Client: How does the starting design sit on its target?

The target, a CutA divalent cation tolerance homolog from Strongyloidea: ITPQSAIYHLLYFLGLLAMASAARSALTAAGNIRVVYVTAPSKEVAVKIAKAVVERKVAACVNIIPGVTSVYEWQGELHEDPEVVMIIKTREALVEDLHKVVMENHTYDVPAFVSLATDAVSFPYAQWLLEQTGGAKTDTSSGQHSET

The starting nanobody, numbered sequentially: QVQLVESGGGLVQAGGSLRLSCAASGRGTSTAHKGWFRQAPGKEREFVAAISGIRGRLYYADSVKGRFTISRDNAKNTVYLQMNSLKPEDTAVYYCAAYRSRYNPLEDESKYKYWGQGTQVTVSS

The two are predicted to dock like this:
């Protein structure tokens, strides 16, 4: 007869290890989650873009931050422009599709679009984000071209 | 030294067509935003149409939508305004203008740094 108490202690110990691992993973390694920085000329344009990317499920959330002044040189000229900043959260696999939807709805010639890797994301938020982007419409025909 | 040179203006009967050209030269002009503005006697200069420098997005004033078409030939660094179904109220001096930005608005006259000398368009009734 297998020592029932030894099996019980092993299963109990593995359960404690699983709980400790879950507690330690309150933040996840978020290698597949991206924060995308985009600028827009106004809240109205930003909301149009935000609705489009969320409705297409290529982003889970867009924060729109007003009151930004952008200072930059473009084609030899110094500019100082009022803007809004968009903080977009999505999965790595959707960044290209997100970019397409942003560009379709953007009024700028060359908007800022900067994808940032994440070090860690809280686990419940990461789960929600992946659920919100799990049904994204993508162009599945683009993967058949061989560049070689 | 940026230069913009308009051509193609003239006299035309109402309902007729004209094509304006704007030849650009100088550093940075091939990727600059380019637009057409017009000024009738006694009126303020107004936006007509524009094309963004890199993406080639097209913008039109409401008064010309469906009648005018802006286009470009990158090889010639030239922008065109095809004007169809012309009306007497289209009579004006037409100016080509340009500015360098990754942003808009392309309709904002105050952003345009470079201006041509203009070409007269007269539409007779």
């Amino acid at each position: 007869i297998t020592p029932q108490s030894a099996i019980y202690h092993l299963l109990y110990f593995l359960g404690l290890l699983a709980m400790a691992s879950a507690a330690r993973s309150a933040l996840t390694a978020a290698g597949n989650i991206r924060v995308v920085y985009v600028t827009a000329p106004s809240k109205e344009v930003a909301v149009k873009i935000a609705k489009a990317v969320v409705e297409r499920k290529v982003a889970a959330c867009v924060n729109i931050i007003p009151g930004v002044t952008s200072v930059y040189e473009w084609q030899g000229e110094l500019h100082e422009d009022p803007e809004v900043v968009m903080i977009i959260k999505t999965r790595e696999a959707l960044v290209e599709d997100l970019h397409k939807v942003v560009m379709e709805n953007h009024t700028y010639d060359v908007p800022a679009f900067v994808s940032l890797a994440t070090d860690a994301v809280s686990f419940p938020y990461a789960q929600w984000l992946l659920e919100q982007t799990g049904g994204a419409k993508t162009d599945t025909s683009s993967g058949q071209h061989s560049e070689t | 030294q940026v230069q913009l040179v308009e051509s193609g203006g003239g006299l035309v009967q109402a309902g007729g067509s004209l094509r304006l050209s704007c030849a650009a030269s100088g550093r940075g002009t091939s990727t600059a935003h380019k637009g057409w503005f017009r000024q009738a006697p006694g009126k303020e200069r107004e936006f007509v149409a524009a094309i963004s420098g890199i993406r080639g997005r097209l913008y039109y004033a409401d008064s010309v939508k469906g009648r005018f078409t802006i286009s470009r030939d990158n090889a010639k660094n030239t922008v065109y305004l095809q004007m169809n179904s012309l009306k007497p109220e289209d009579t004006a001096v037409y100016y080509c203008a340009a500015y360098r930005s990754r942003y808009n608005p392309l309709e904002d006259e105050s952003k345009y740094k470079y201006w041509g000398q203009g070409t007269q368009v007269t539409v007779s009734s």

Consultant: All structures and outcomes here are computed, not measured. The binder's CDR2 gathers around the target's loop residue Asp109. CDR3 lies against the target's Tyr72, Trp74, Glu77 and Tyr108, while CDR1 reaches its Gln75.

Client: What does R55V do, in CDR2?

Consultant: It is predicted to weaken binding. The binder's Arg55 hydrogen-bonds to the target backbone at Met103 and Tyr108. Valine cannot supply those bonds, and the candidate has no reliable placement.

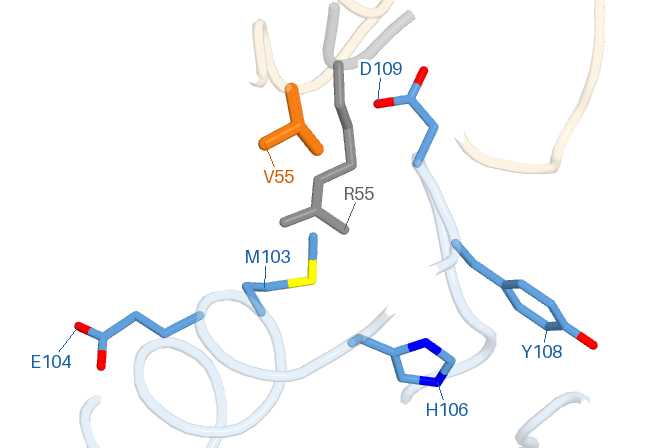
R55V near the target's Met103, Tyr108 and Asp109, with the old side chain gray, the new one orange and target residues blue. Each close-up shows one of several predicted models, with close polar atoms joined by dashes; the text follows the consensus of the predictions, so the two can differ.

Client: And G53W, in the same loop?

Consultant: That candidate is predicted to bind worse. The binder's Gly53 bonds through its backbone to the target's Asp109. Tryptophan may crowd that close approach, though its position is uncertain.

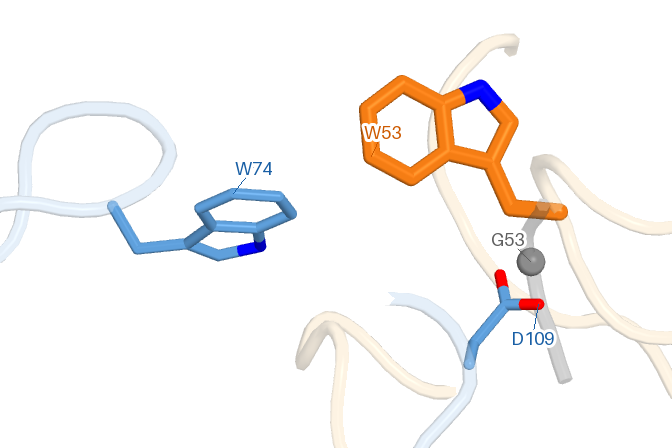
G53W with the target's Trp74 and Asp109.

Client: What about I54L, next door?

Consultant: It is a poorer predicted binder. The binder's Ile54 rests against the target's Trp74 and Val110. Leucine is equally greasy but branches differently, so shape may matter; no dependable arrangement emerges to confirm this.

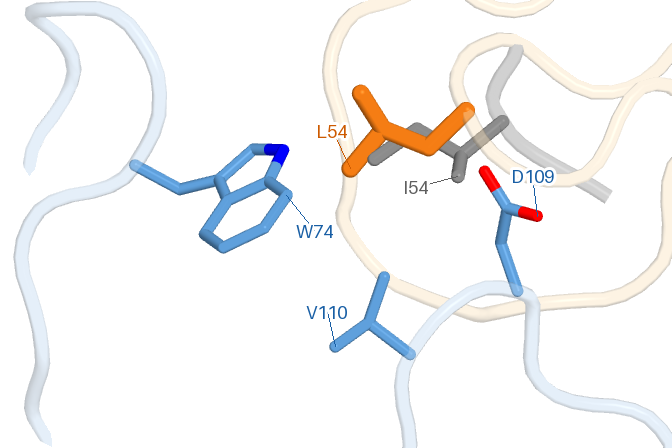
I54L with the target's Trp74, Asp109 and Val110.

Client: How does S52T fare, also in CDR2?

Consultant: It is predicted to diminish binding. The binder's Ser52 hydrogen-bonds to the target's Asp109. Threonine keeps a hydroxyl but adds a methyl, perhaps too much here, and the complex is poorly defined.

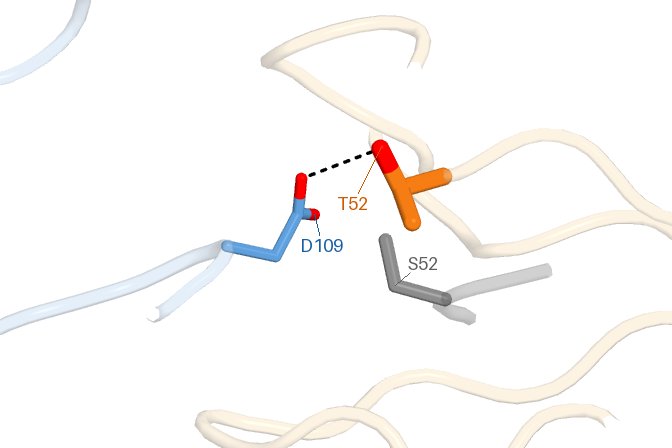
S52T beside the target's Asp109.

Client: What about G28N, over in CDR1?

Consultant: It is predicted to boost binding and becomes the best design so far. The binder's Gly28 only grazes the target's Gln75, whereas asparagine lies against it and hydrogen-bonds to its backbone, a likely source of the gain. The binder's Thr31 adds a backbone bond to Gln75, though its Arg57 lets go of the target's Met103.

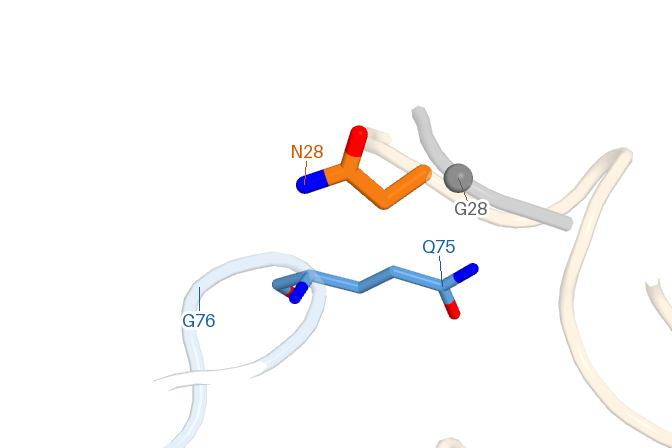
G28N with the target's Gln75 and Gly76.

Client: With Asn28 in place, what does S52H do?

Consultant: This candidate is predicted to bind far worse, and it finds no convincing placement. A ring probably cannot fit where the binder's small serine meets the target's Asp109.

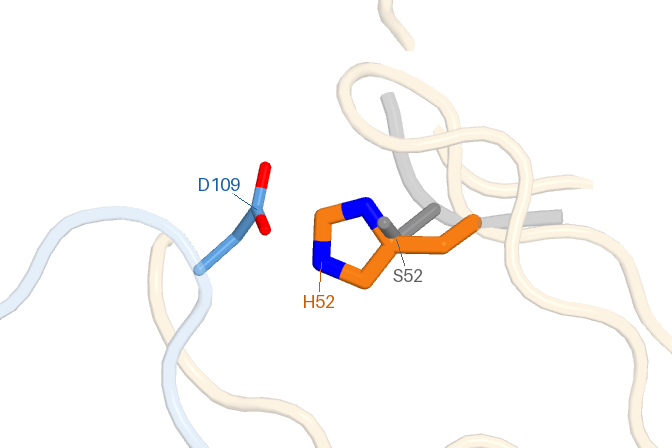
S52H beside the target's Asp109.

Client: And Y103K, in CDR3?

Consultant: It is a far better predicted binder, and now the best design so far. The binder's Tyr103 leans on the target's Tyr108. Lysine keeps that contact and adds a salt bridge to the target's Asp81, so matching this negative charge probably helps. The binder's Ile54 also settles against the target's Trp74, while Thr31 gives up its added bond.

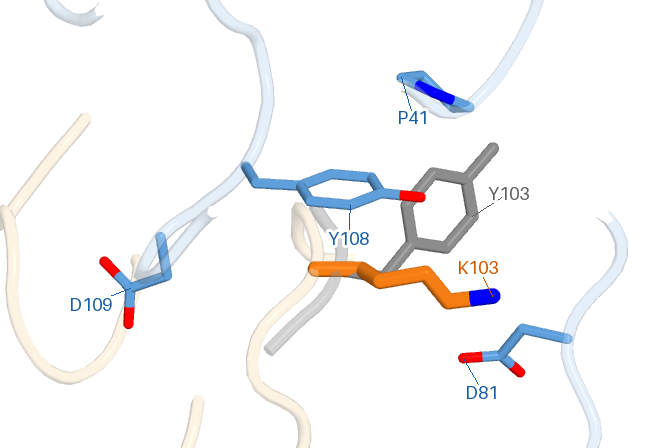
Y103K with the target's Asp81, Tyr108 and Asp109.

Client: Carrying Asn28 and Lys103 forward, what about R55F?

Consultant: It is predicted to weaken binding greatly. Phenylalanine touches the target's Asp109 and Val110 but lacks arginine's bonds to the Met103 and Tyr108 backbone. New hydrogen bonds from the binder's Thr31, Arg57 and Ser101 apparently do not compensate.

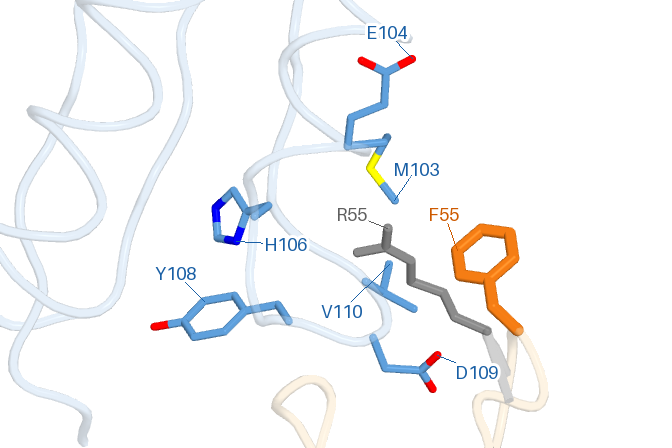
R55F with the target's Met103, Tyr108, Asp109 and Val110.

Client: What does Y99R do, in CDR3?

Consultant: Predicted binding is about the same, so Tyr99 stays. Neither side chain makes lasting contact with the target, and nearby gains and losses seem to cancel.

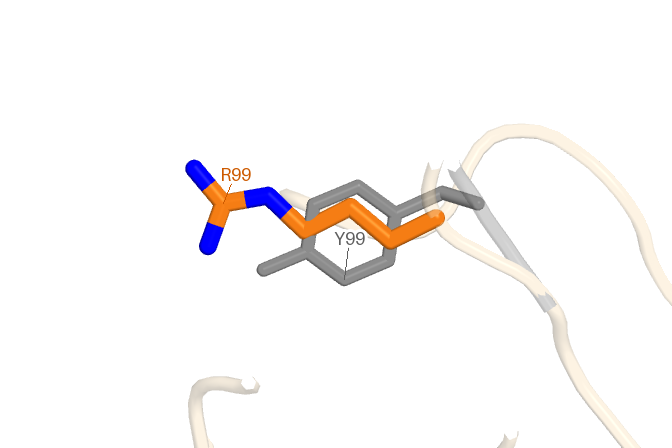
Y99R, with no target residue close enough to draw.

Client: And S101Q, further along?

Consultant: It is a much poorer predicted binder. The binder's Ser101 only brushes the target's Trp74, so lost contacts hardly explain this. Glutamine may need too much room, but its placement is unresolved.

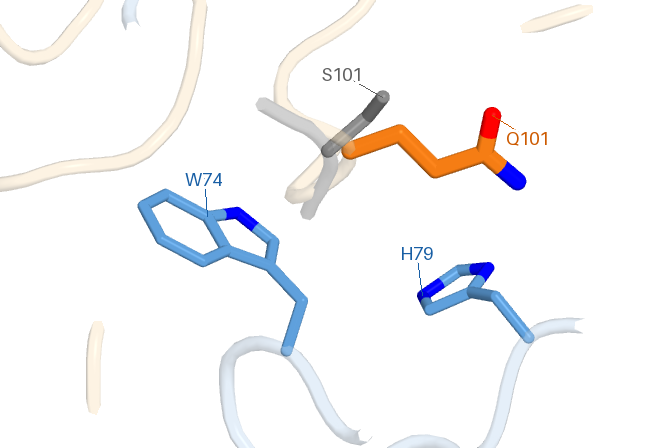
S101Q with the target's Trp74 and His79.

Client: How does R55E fare?

Consultant: It is predicted to bind far worse. Glutamate still lies against the target's Met103 and Asp109, but cannot donate hydrogen bonds to backbone carbonyls as arginine does. Its negative charge may also repel Asp109.

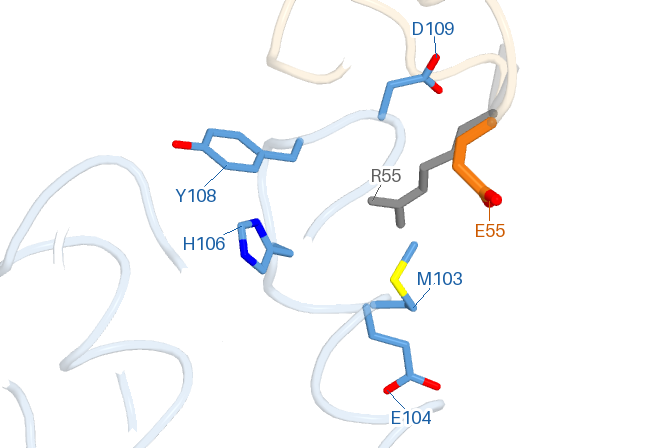
R55E with the target's Met103, Glu104, Tyr108 and Asp109.

Client: And R55L?

Consultant: That replacement is predicted to diminish binding. Leucine keeps contact with the target's Asp109 but drops Met103 and Tyr108, and the binder's Ile54 leaves the target's Trp74. Like valine, phenylalanine and glutamate, it lacks arginine's long, positive hydrogen-bond donor, the likely common cause.

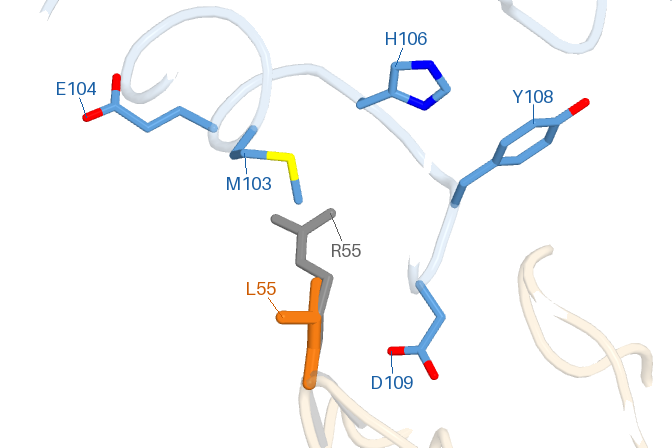
R55L with the target's Met103, Tyr108 and Asp109.

Client: What about R57N, also in CDR2?

Consultant: Predicted binding is essentially unchanged, and Arg57 stays. It bonds to the target backbone at Met103 and His106, while asparagine makes no regular contact. Those bonds appear dispensable, so a visible contact need not contribute much.

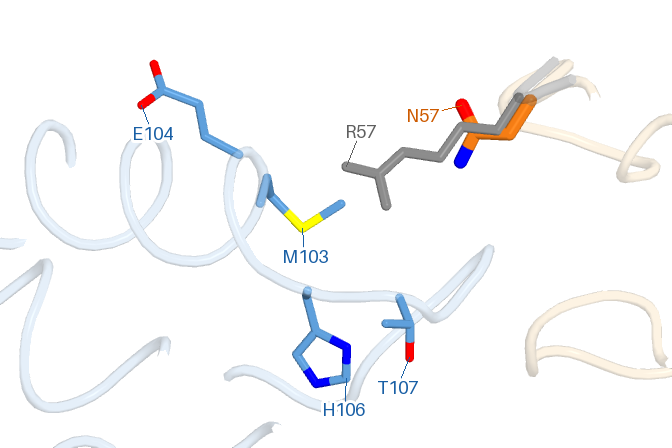
R57N with the target's Met103 and His106.

Client: What does K103R do?

Consultant: It is predicted to strengthen binding, making it the best design so far. Arginine preserves lysine's salt bridge to the target's Asp81 and its contact with Tyr108. It adds a hydrogen bond to Tyr108 and a backbone pairing with Asp109, suggesting that its broad, charged tip suits this spot.

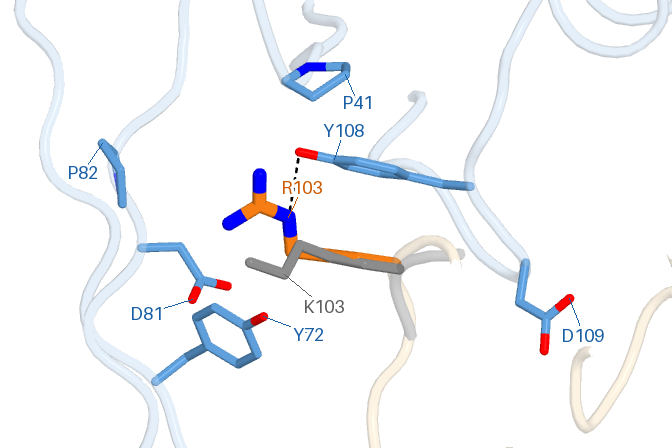
K103R with the target's Asp81, Tyr108 and Asp109.

Client: With Asn28 and Arg103, how does S52N fare?

Consultant: It is predicted to bind much worse, with no trustworthy arrangement. Asparagine can hydrogen-bond, but is probably too large to take serine's place at the target's Asp109.

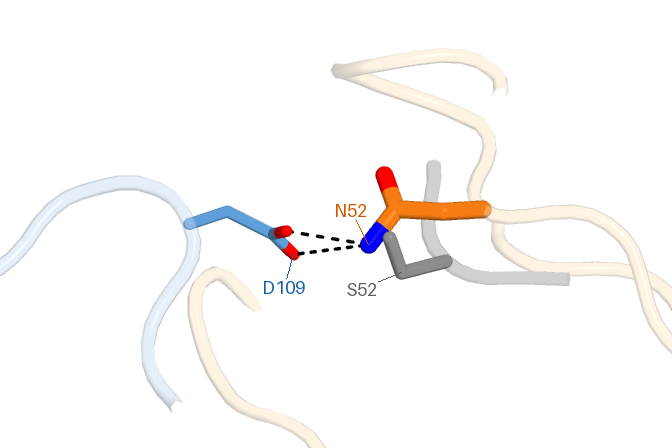
S52N beside the target's Asp109.

Client: And S52T on this design?

Consultant: It is a far poorer predicted binder. Threonine keeps the bond to the target's Asp109, but the binder's Arg103 loses its backbone pairing with that residue, and the binder's Asn104 no longer rests on the target's Thr107. Extra bulk may unsettle the neighbouring loop, which would also fit histidine and asparagine.

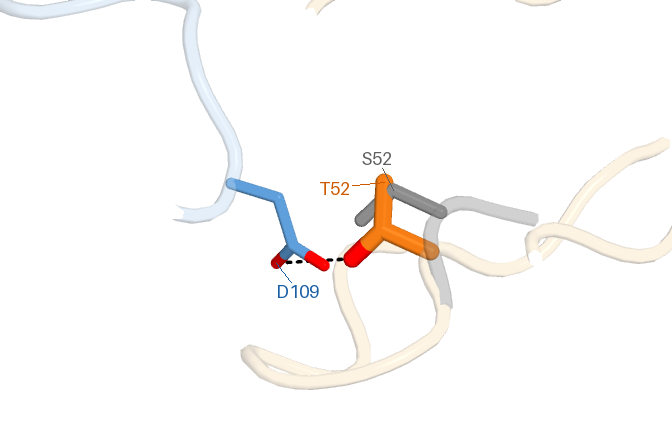
S52T and the target's Asp109.

Client: What about R102F, in CDR3?

Consultant: It is predicted to diminish binding sharply. Phenylalanine keeps the packing against the target's Tyr72, Trp74 and Val110, along with the backbone pairing. It loses arginine's salt bridge to Glu83 and side-chain bonds to Tyr72 and the Val110 backbone. The binder's Arg103 shifts toward the target's Glu83 and Tyr72, giving up its Asp81 packing and bonds to Tyr108 and Asp109, while Tyr59 gains a bond to the target's Thr107. Packing alone seems insufficient.

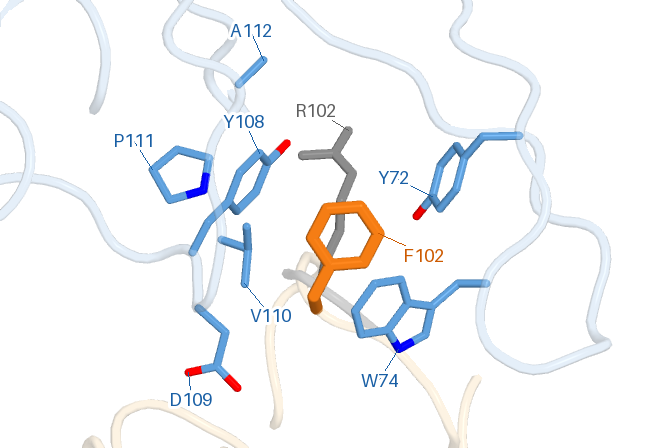
R102F with the target's Tyr72, Trp74, Asp109 and Val110.

Client: Which design comes out best overall?

Consultant: The one carrying G28N+Y103R, predicted to bind far better than the start, with a confidently modelled interface.

Its sequence: QVQLVESGGGLVQAGGSLRLSCAASGRNTSTAHKGWFRQAPGKEREFVAAISGIRGRLYYADSVKGRFTISRDNAKNTVYLQMNSLKPEDTAVYYCAAYRSRRNPLEDESKYKYWGQGTQVTVSS

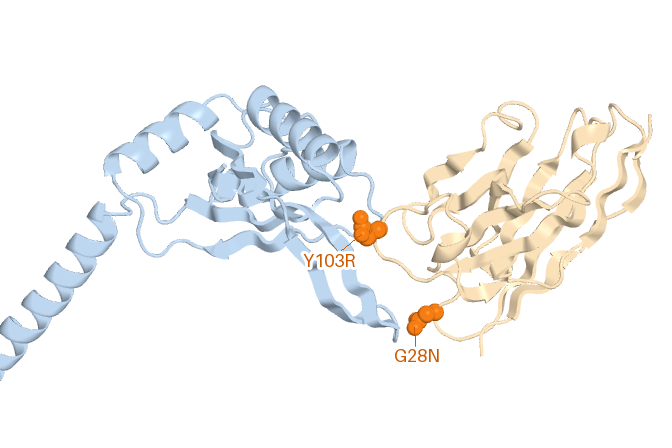
The final complex, with the target pale blue, the binder pale orange and side chains that differ from the start as orange spheres.

Client: So what does this target want from a binder?

Consultant: The predictions favor a close fit around the target's Asp109: small Ser52 and Gly53, isoleucine at 54 against the target's Trp74, and Arg55 bonding to the backbone near Met103 and Tyr108. In CDR3 they favor a compact Ser101 and positive side chains facing the target's acids, with Arg102 at Glu83 and arginine, ahead of lysine, at 103 by Asp81. The binder's Arg100 and Lys113 pair with the target's Glu77, though neither is varied here. Asn28 adds useful contact at the target's Gln75, while binder positions 57 and 99 each tolerate the replacement tried.

The predictions argue against added bulk at 52, 53 or 101, leucine at 54, a greasy or acidic side chain at 55, and trading Arg102 for a nonpolar ring.